# Designing a nanobody against a helix-turn-helix XRE-family like protein

Target, a helix-turn-helix XRE-family like protein (possibly one domain of it): MNKRKSCVTYLYQDSLARRMKELGVSRSELATMTGLSPCTILTACNGRPVSVRTIAKILEHLQVDPSEEDDYWGIDPV

Starting nanobody, numbered sequentially along the chain: QVKLEESGGGSVQAGGSLRLSCAASGHYIRVFSVGWFRQVPGKEREGVARIIIGDGYTWYADSVRDRFTISQDNAKNTVYLQMNSLKLEDTAIYYCTLRVLTEENPSRPVRVWGQGTQVTVSS

The two are predicted to dock like this:
Amino acid sequence: MNKRKSCVTYLYQDSLARRMKELGVSRSELATMTGLSPCTILTACNGRPVSVRTIAKILEHLQVDPSEEDDYWGIDPV
Amino acid sequence: QVKLEESGGGSVQAGGSLRLSCAASGHYIRVFSVGWFRQVPGKEREGVARIIIGDGYTWYADSVRDRFTISQDNAKNTVYLQMNSLKLEDTAIYYCTLRVLTEENPSRPVRVWGQGTQVTVSS
Repeated sequence: MNKRKSCVTYLYQDSLARRMKELGVSRSELATMTGLSPCTILTACNGRPVSVRTIAKILEHLQVDPSEEDDYWGIDPV
Repeated sequence: QVKLEESGGGSVQAGGSLRLSCAASGHYIRVFSVGWFRQVPGKEREGVARIIIGDGYTWYADSVRDRFTISQDNAKNTVYLQMNSLKLEDTAIYYCTLRVLTEENPSRPVRVWGQGTQVTVSS
């Protein structure tokens, strides 16, 4: 059950960059693969806040298994 | 501590159905996602399905797509895995898992695993 107070979530920049390099996927290709706007991809790649849904979409298209997701994202400590 | 209680496992003939349940108890701030993994002894654990809590965005492994459905019951704080059209290959130990924010570690989500429930499909 989620609390009413929202958390800010984000992808870890180093983890994301490493995975994209491993797969040879550019930011432009990632936007196409996920259907997310180029702006959203830029926000995500720069370690800025994005929703858990956006995180899940990106990691899915980078073939990150749900068991590995723990290494890719976190929350803003508020 | 957060604890998971899995139920609904058992034996069924091929073509049959089972529904697994996963209920979380204990102290936590927020659950981000719930998933199901399975493991055949001697093989690596594989992801089956996951749901993002709140907006309900789902993921399924290709091997179970269109046969399994993950869903949440907000009133009961419970997630279900409905498994239809079961095949011999679905025989495994099924584990529920959470990605959760706890008061002990409020700045970083942690992963909690259930103890597993056996699903056995026979011809």

All structures and changes in binding described here are computed predictions, not measurements.

## Mutant 1: I29P, S107A, R108K

The starting nanobody is the first template, the design against which a mutant is compared. Its Ile29, in CDR1, grazes target Met1 and Lys3. In CDR3, Ser107 lies loosely by target Ile75 and Pro77, and Arg108 by Tyr12 and Ile75.

Predicted binding is reduced, and the template is kept. The mutant cannot be placed reliably on the target, so no contacts explain the result. Proline may constrain CDR1, but its effect cannot be separated from the others.

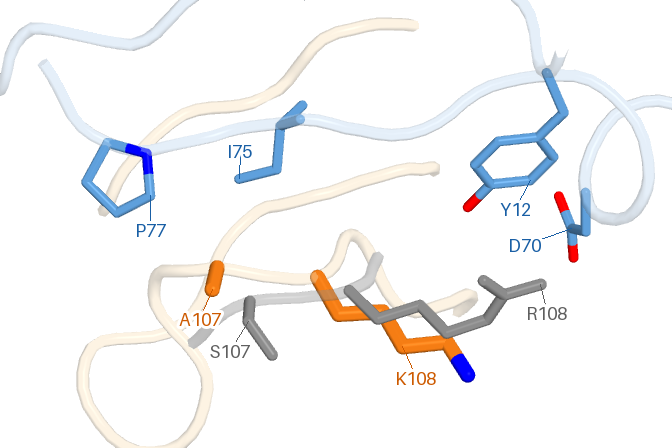
S107A and R108K near target Tyr12, Asp70, Ile75 and Pro77, with old side chains gray, new ones orange and target residues blue. In every panel, a dashed line is a polar contact in that particular model; some don't hold up in repeat predictions, and the text doesn't count them.

## Mutant 2: R99N

Arg99 in CDR3 rests against target Asp70 and Trp73, hydrogen-bonds to the backbone of both, and forms a salt bridge with Asp70.

The predicted effect is strongly negative, and no dependable binding pose emerges. Asparagine is shorter and uncharged, so it probably cannot replace arginine's combination of reach, charge and hydrogen bonding. Arg99 stays.

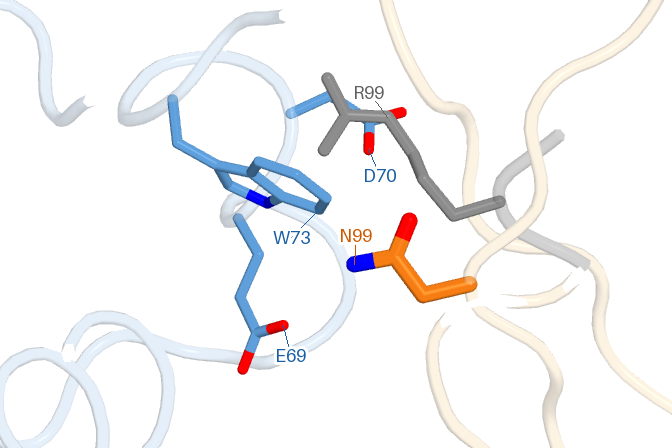
R99N beside target Glu69, Asp70 and Trp73.

## Mutant 3: I29E

This substitution puts an acidic side chain in place of CDR1 Ile29, which only brushes Met1 and Lys3 in the target's N-terminal loop.

Predicted affinity is higher, and the mutant becomes the template. Glu29 lies against target Lys5 and makes a backbone-to-backbone hydrogen bond with it, although binder Arg99 loses its bond to the Asp70 backbone. A negative charge plausibly suits this loop, with its run of Lys3, Arg4 and Lys5, even though Glu29 forms no salt bridge.

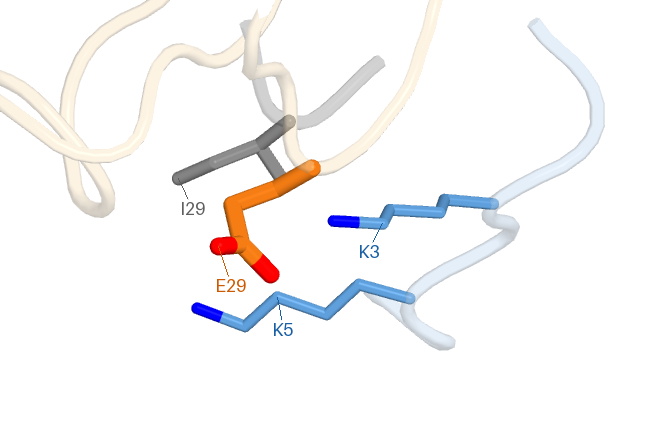
I29E beside target Lys3 and Lys5.

## Mutant 4: L101T

Leu101 in CDR3 makes a hydrophobic contact with target Ile75. Threonine is smaller and more polar.

The modelled interaction gets much weaker, and the template stands. Thr101 still touches Ile75, but binder Glu29 loses its backbone bond to target Lys5. In this background, the smaller side chain may change how the loops sit, though the contacts hardly account for so large a loss.

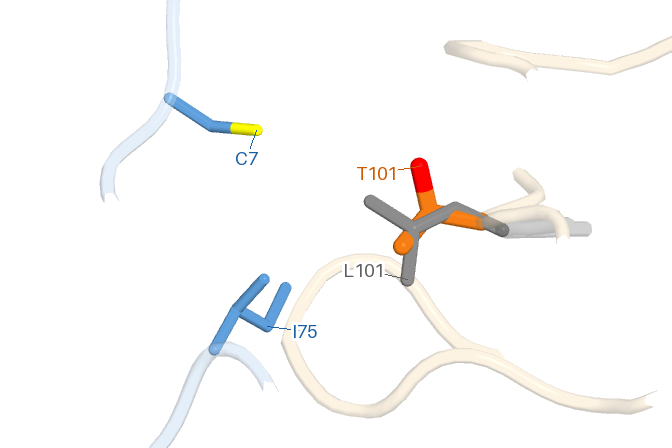
L101T with target Cys7 and Ile75.

## Mutant 5: E29Y, R30E, R111Q

In CDR1, Glu29 holds target Lys5 and Arg30 lies against Cys7. In CDR3, Arg111 forms a salt bridge with target Asp70.

Predicted binding is greatly reduced, and none of the substitutions is kept. The complex is too uncertain to inspect. Losing the charge pair with Asp70 is one possible cause, but the CDR1 changes could matter as much.

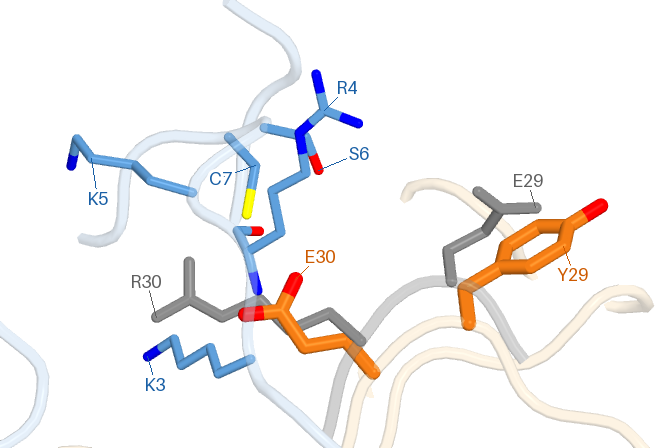
R30E and E29Y along target residues Lys3 to Cys7.

## Mutant 6: I52V, G54E, P109L

In CDR2, Ile52 contacts the target's helical Val52 and Ala56, while Gly54 skims Arg4. Pro109 in CDR3 rests on target Gly74 and Ile75.

The predicted effect is positive, and all three substitutions enter the template. Leu109 keeps proline's partners and also reaches target Trp73. Binder Val52 retains only target Val52, and Glu54 finds no lasting partner. Binder Arg50 switches its salt bridge from target Glu69 to Glu60, against which binder Tyr57 now also leans, while Glu29 loses its backbone bond to Lys5. Fuller coverage of the hydrophobic strand is a reasonable explanation, although Leu109 is not tested alone.

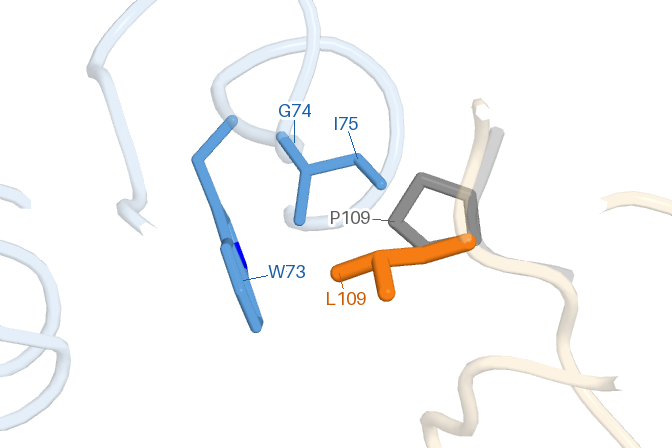
P109L against target Trp73, Gly74 and Ile75.

## Mutant 7: E29D, D55E, S107N

Glu29 now just grazes target Lys3, and Ser107 is marginally in contact with Ile75 and Asp76. Asp55 in CDR2 forms a salt bridge with target Arg53.

Predicted affinity is lower, so the template is unchanged. Asp29 gains a salt bridge with target Lys5 and a backbone bond with Lys3, and Asn107 remains peripheral. Glu55, however, touches Arg53 without bridging to it. Binder Arg50 loses its bridge to target Glu60, and Tyr57 and Arg111 fit less closely. Losses on the helices may outweigh the gains at the N-terminus; keeping a charge does not guarantee keeping its salt bridge.

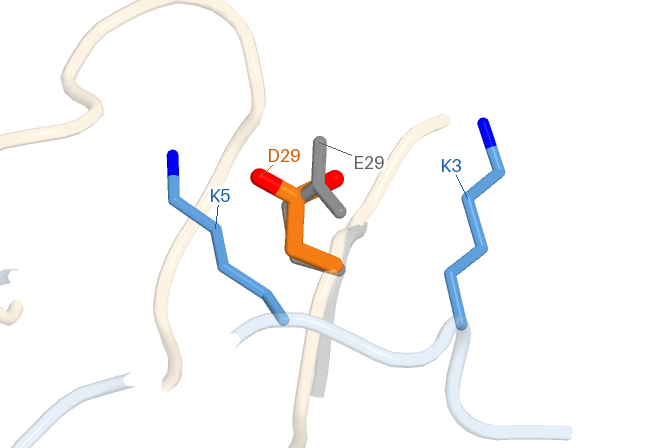
E29D beside target Lys3 and Lys5.

## Mutant 8: R30F, L101T, V110I

Arg30 in CDR1 makes slight contact with target Cys7. In CDR3, Leu101 rests on target Ile75, and Val110 has no consistent partner.

Predicted binding is improved, and this mutant is the new template. Phe30 lies against target Asn2 and Lys5, binder Phe32 also reaches Lys5, and Glu54 forms a salt bridge with it. Thr101 only brushes Ile75, Ile110 stays clear of the target, and Arg99 loses its bond to the Trp73 backbone.

Replacing a positive charge with an aromatic ring may let CDR1 settle against the basic loop. L101T, costly alone in mutant 4, is carried along here, so its effect either depends on context or is outweighed.

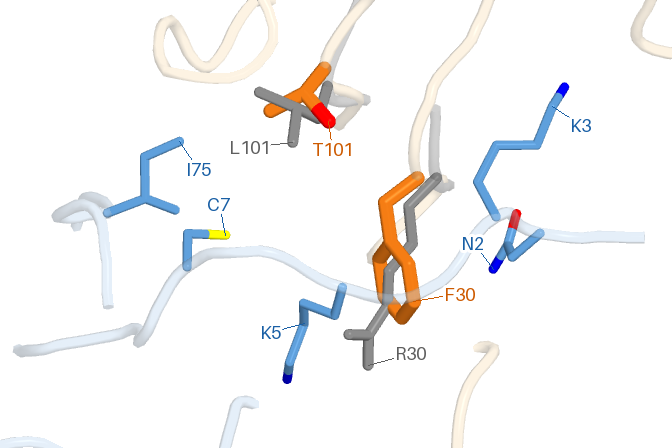
R30F and L101T with target Asn2, Lys3, Lys5, Cys7 and Ile75.

## Mutant 9: F30L, F32Y, R111G

Phe30 covers target Asn2 and Lys5. Its CDR1 neighbor Phe32 sits among target Lys5, Cys7, Thr9, Val52, Trp73 and Ile75, and Arg111 pairs with Asp70.

The modelled interaction gets far weaker, and the mutant is set aside. Leu30 keeps only Lys5, Tyr32 loses Lys5, Cys7 and Val52, and Gly111 scarcely reaches Asp70. Contacts also shift around the target's helices, where binder Arg50 loses its Glu60 bridge. The tyrosine hydroxyl may fit poorly in a largely nonpolar site, but the missing Arg111 charge is an equally plausible cause.

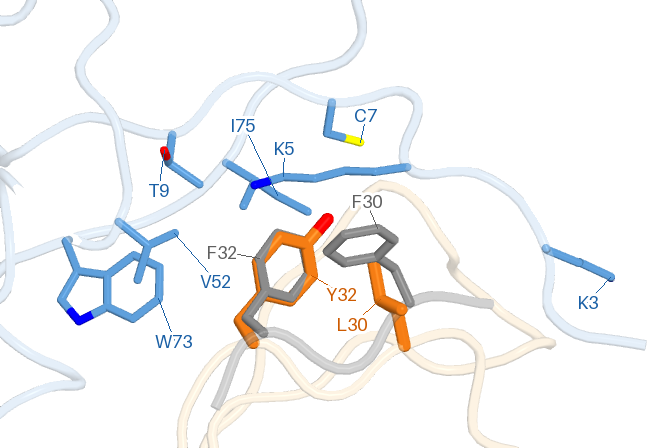
F32Y and F30L with target Lys3, Lys5, Cys7, Thr9, Val52, Trp73 and Ile75.

## Mutant 10: E29Y, V31S, R99Y

In the current template, the backbones of CDR1 Glu29 and Val31 hydrogen-bond to target Lys3 and Asn2, respectively. Arg99 bridges to target Asp70 and lies against Trp73.

Predicted affinity is much lower, and the template is retained. Tyr29 touches Lys3 without the backbone bond, and Ser31 lets go of the target. Tyr99 contacts both of arginine's partners and bonds to the Asp70 backbone, but cannot form a salt bridge. The lost charge and the loosened CDR1 probably both contribute.

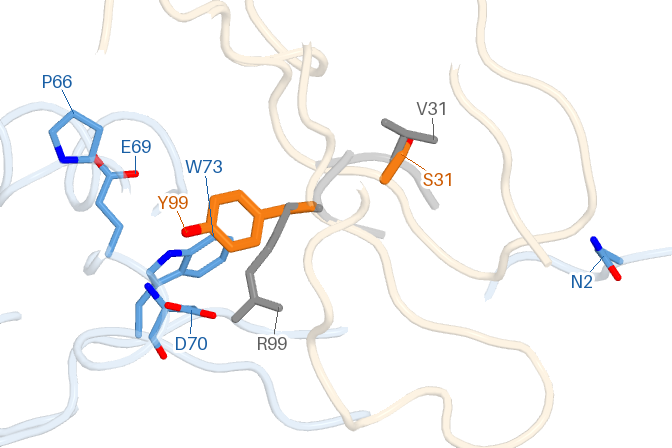
R99Y and V31S with target Asn2, Pro66, Glu69, Asp70 and Trp73.

## Mutant 11: E29I, F30E, R99I

Glu29 and Phe30 together hold target Asn2, Lys3 and Lys5, while Arg99 engages Asp70 and Trp73.

The predicted effect is strongly negative, and nothing is carried forward. Ile29 and Glu30 only skim Lys3 and Lys5, respectively, and binder Phe32 and Glu54 both lose Lys5. Ile99 keeps Trp73 but not Asp70. Opposite charge alone does not appear to secure the basic loop from position 30, though the loss of Arg99 could explain much of the decline.

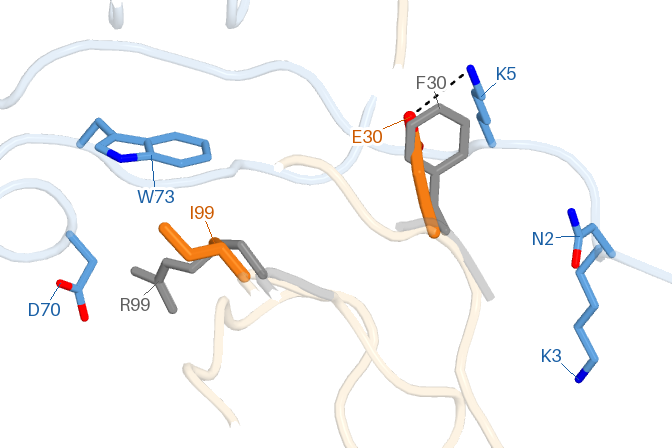
F30E and R99I with target Asn2, Lys3, Lys5, Asp70 and Trp73.

## Mutant 12: F30Q, P106N, L109W

Phe30 rests on target Asn2 and Lys5. In CDR3, Pro106 lightly touches target Ser6 and Ile75, and Leu109 spans Trp73, Gly74 and Ile75.

Predicted binding is sharply reduced, leaving the template in place. With no trustworthy pose, the cause remains open. Glutamine removes an aromatic surface, asparagine may loosen CDR3, and tryptophan may be too bulky for leucine's place.

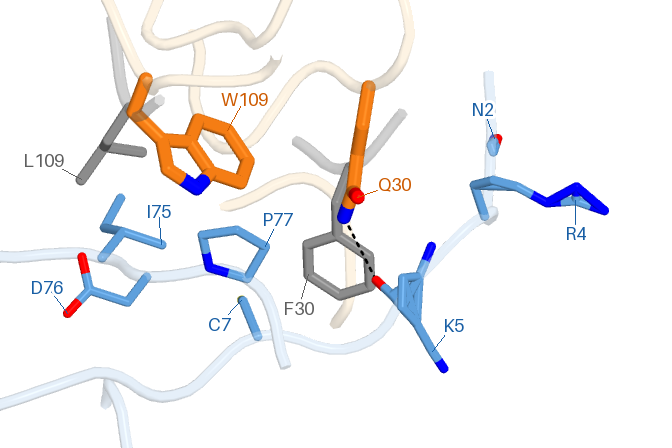
L109W and F30Q with target Asn2, Arg4, Lys5, Cys7, Ile75, Asp76 and Pro77.

## Mutant 13: F30I, D55P, Y57I

Alongside the change to Phe30, which contacts target Asn2 and Lys5, come two in CDR2. Asp55 pairs with target Arg53, and Tyr57 lies along Arg53, Ala56, Lys57 and Glu60, hydrogen-bonding to the last.

The modelled interaction gets much weaker, and the substitutions are dropped. No reliable complex is obtained. Proline and isoleucine cannot supply the charge and hydroxyl that engage this helix, which may explain the loss, although F30I could contribute.

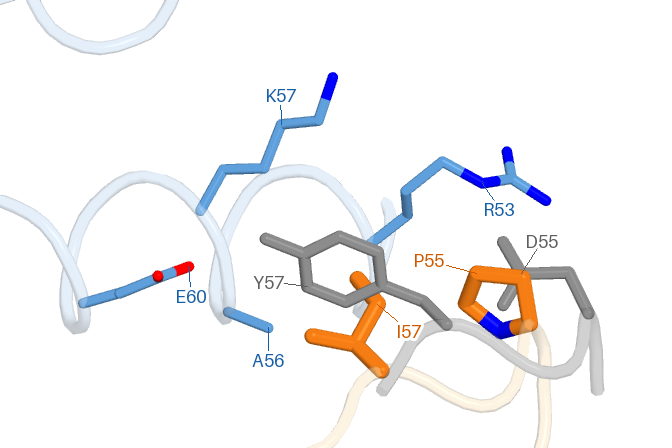
Y57I and D55P beside target Arg53, Ala56, Lys57 and Glu60.

## Mutant 14: S33T, V34A, S107L

Ser33 and Val34 in CDR1 have no regular contact with the target. Ser107 in CDR3 sits at the fringe of target Ile75 and Pro77.

Predicted affinity is higher, and the mutant takes over as template. Leu107 settles against Pro77, Thr33 grazes target Val52, and Ala34 makes no lasting contact. In the binder's framework, Asn74 gains a backbone bond with target Met1 as Asn77 eases away from it, and Phe32 loses Lys5. Leucine plausibly extends the hydrophobic contact along the strand, but indirect effects of the CDR1 substitutions cannot be excluded.

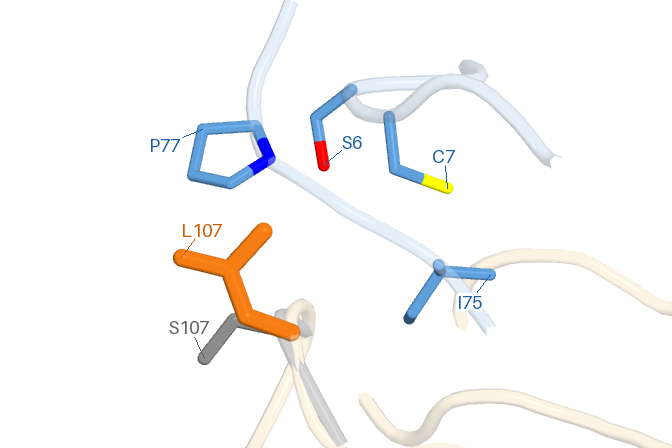
S107L with target Ser6, Cys7, Ile75 and Pro77.

## Mutant 15: F30W, L107V, R111N

Phe30 contacts target Asn2 and Lys5, Leu107 rests on Pro77, and Arg111 forms its salt bridge with Asp70.

The predicted effect is negative, and the template holds. Trp30 adds a contact with target Arg4, and Val107 still reaches Pro77. Asn111 offers Asp70 a hydrogen bond in place of the salt bridge. The binder also loses the Arg50 bridge to target Glu60 and the Asn74 bond to Met1. The larger ring apparently does not make up for these polar losses.

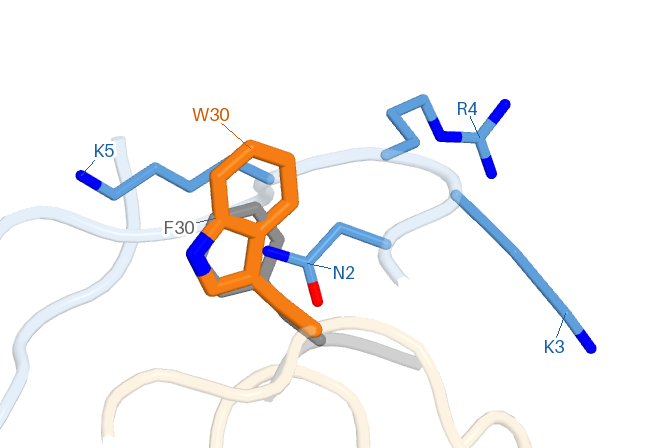
F30W beside target Asn2, Lys3, Arg4 and Lys5.

## Mutant 16: Y57N, R99K, L109A

Tyr57 stretches along the target helix from Arg53 to Glu60. Arg99 engages target Asp70 and Trp73, and Leu109 covers Trp73 to Ile75.

Predicted binding is greatly reduced, so all three original residues remain. Asn57 reaches only Arg53, Ala109 only Ile75, and binder Arg50 loses a bridge to target Glu69. Lys99 preserves arginine's contacts, including the salt bridge. The smaller side chains at 57 and 109 are therefore the likelier causes, though lysine is not shown to be harmless.

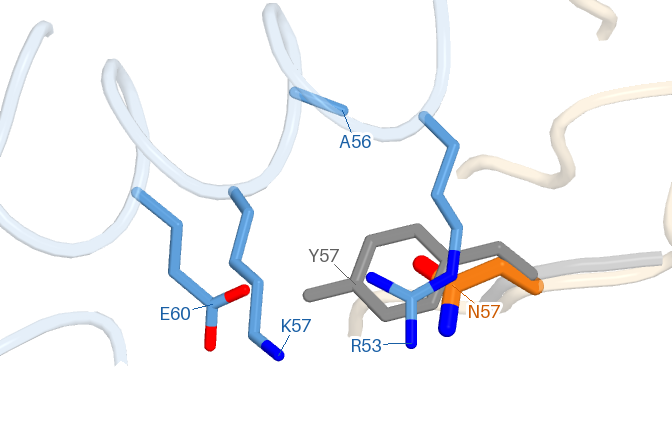
Y57N beside target Arg53, Ala56, Lys57 and Glu60.

## Mutant 17: V52N

The binder's Val52, in CDR2, makes a nonpolar contact with the target's own Val52. Asparagine is similar in size but polar.

The modelled interaction gets weaker, and valine is kept. Asn52 still touches target Val52, and binder Arg99 regains its bond to the Trp73 backbone, but Arg50 loses its Glu60 bridge and Tyr57 sits less snugly against Glu60. An amide facing a hydrocarbon side chain is probably poorly compensated for shedding water, and may unsettle its CDR2 neighbors.

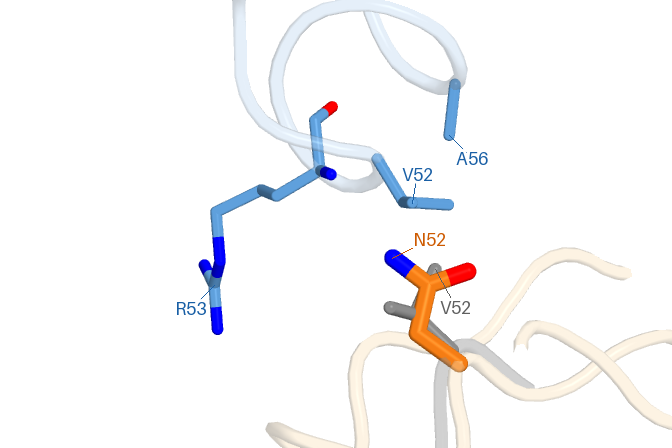
V52N beside target Val52, Arg53 and Ala56.

## Mutant 18: Y57K, R99A, L109F

Tyr57 lies along target Arg53, Ala56, Lys57 and Glu60. Arg99 pairs with target Asp70 beside Trp73, and Leu109 rests on the Trp73 to Ile75 strand.

Predicted affinity is far lower, and the template is unchanged. The mutant has no credible pose, so any explanation is tentative. Alanine removes the Asp70 bridge, and the new lysine may be repelled by target Arg53 and Lys57. The effect of Phe109 cannot be isolated.

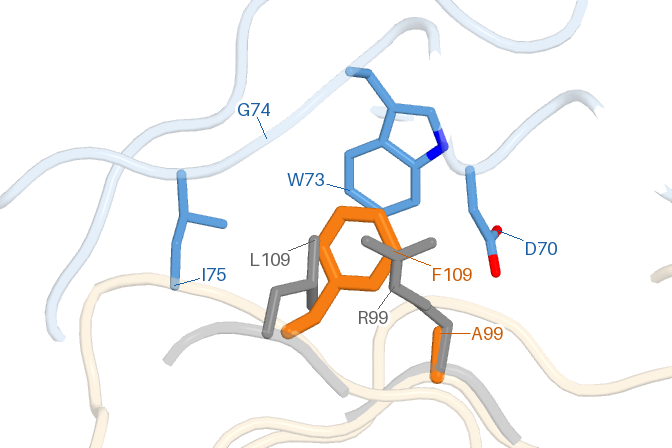
L109F and R99A, laid onto the template's pose, with target Asp70, Trp73, Gly74 and Ile75.

## The final design

The best design is mutant 14, which carries I29E, R30F, S33T, V34A, I52V, G54E, L101T, S107L, P109L and V110I. Its predicted binding is greatly improved over the start, and its interface is modelled with confidence.

Final sequence: QVKLEESGGGSVQAGGSLRLSCAASGHYEFVFTAGWFRQVPGKEREGVARIVIEDGYTWYADSVRDRFTISQDNAKNTVYLQMNSLKLEDTAIYYCTLRVTTEENPLRLIRVWGQGTQVTVSS

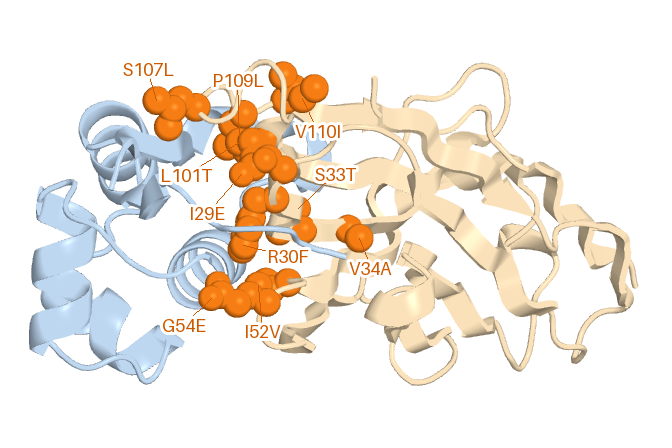
The final complex, with the target pale blue, the binder pale orange and side chains that differ from the start as orange spheres.

## What the target wants from a binder

At the target's acidic residues, the predictions favor arginines: Arg99 and Arg111 for Asp70, and Arg50 for Glu60 and Glu69. The helix carrying Arg53 is well served by binder Asp55, Tyr57 and a small nonpolar residue at 52. Binder Trp59 and Phe37 add aromatic contacts around target Pro66.

The target's strands favor hydrophobic partners, with Phe32 among Cys7, Thr9, Trp73 and Ile75, Leu109 over Trp73 to Ile75, and Leu107 on Pro77. Its basic N-terminal loop suits binder Glu29, Glu54 and Glu103, together with Phe30 and backbone hydrogen bonds from CDR1.

The predictions argue against removing the charge at binder positions 99 or 111, shrinking Tyr57 or Leu109, and making position 52 polar. The evidence is most direct for Glu29, Val52 and Arg99, each tested by a single substitution; the other preferences rest on combined changes or modelled contacts alone.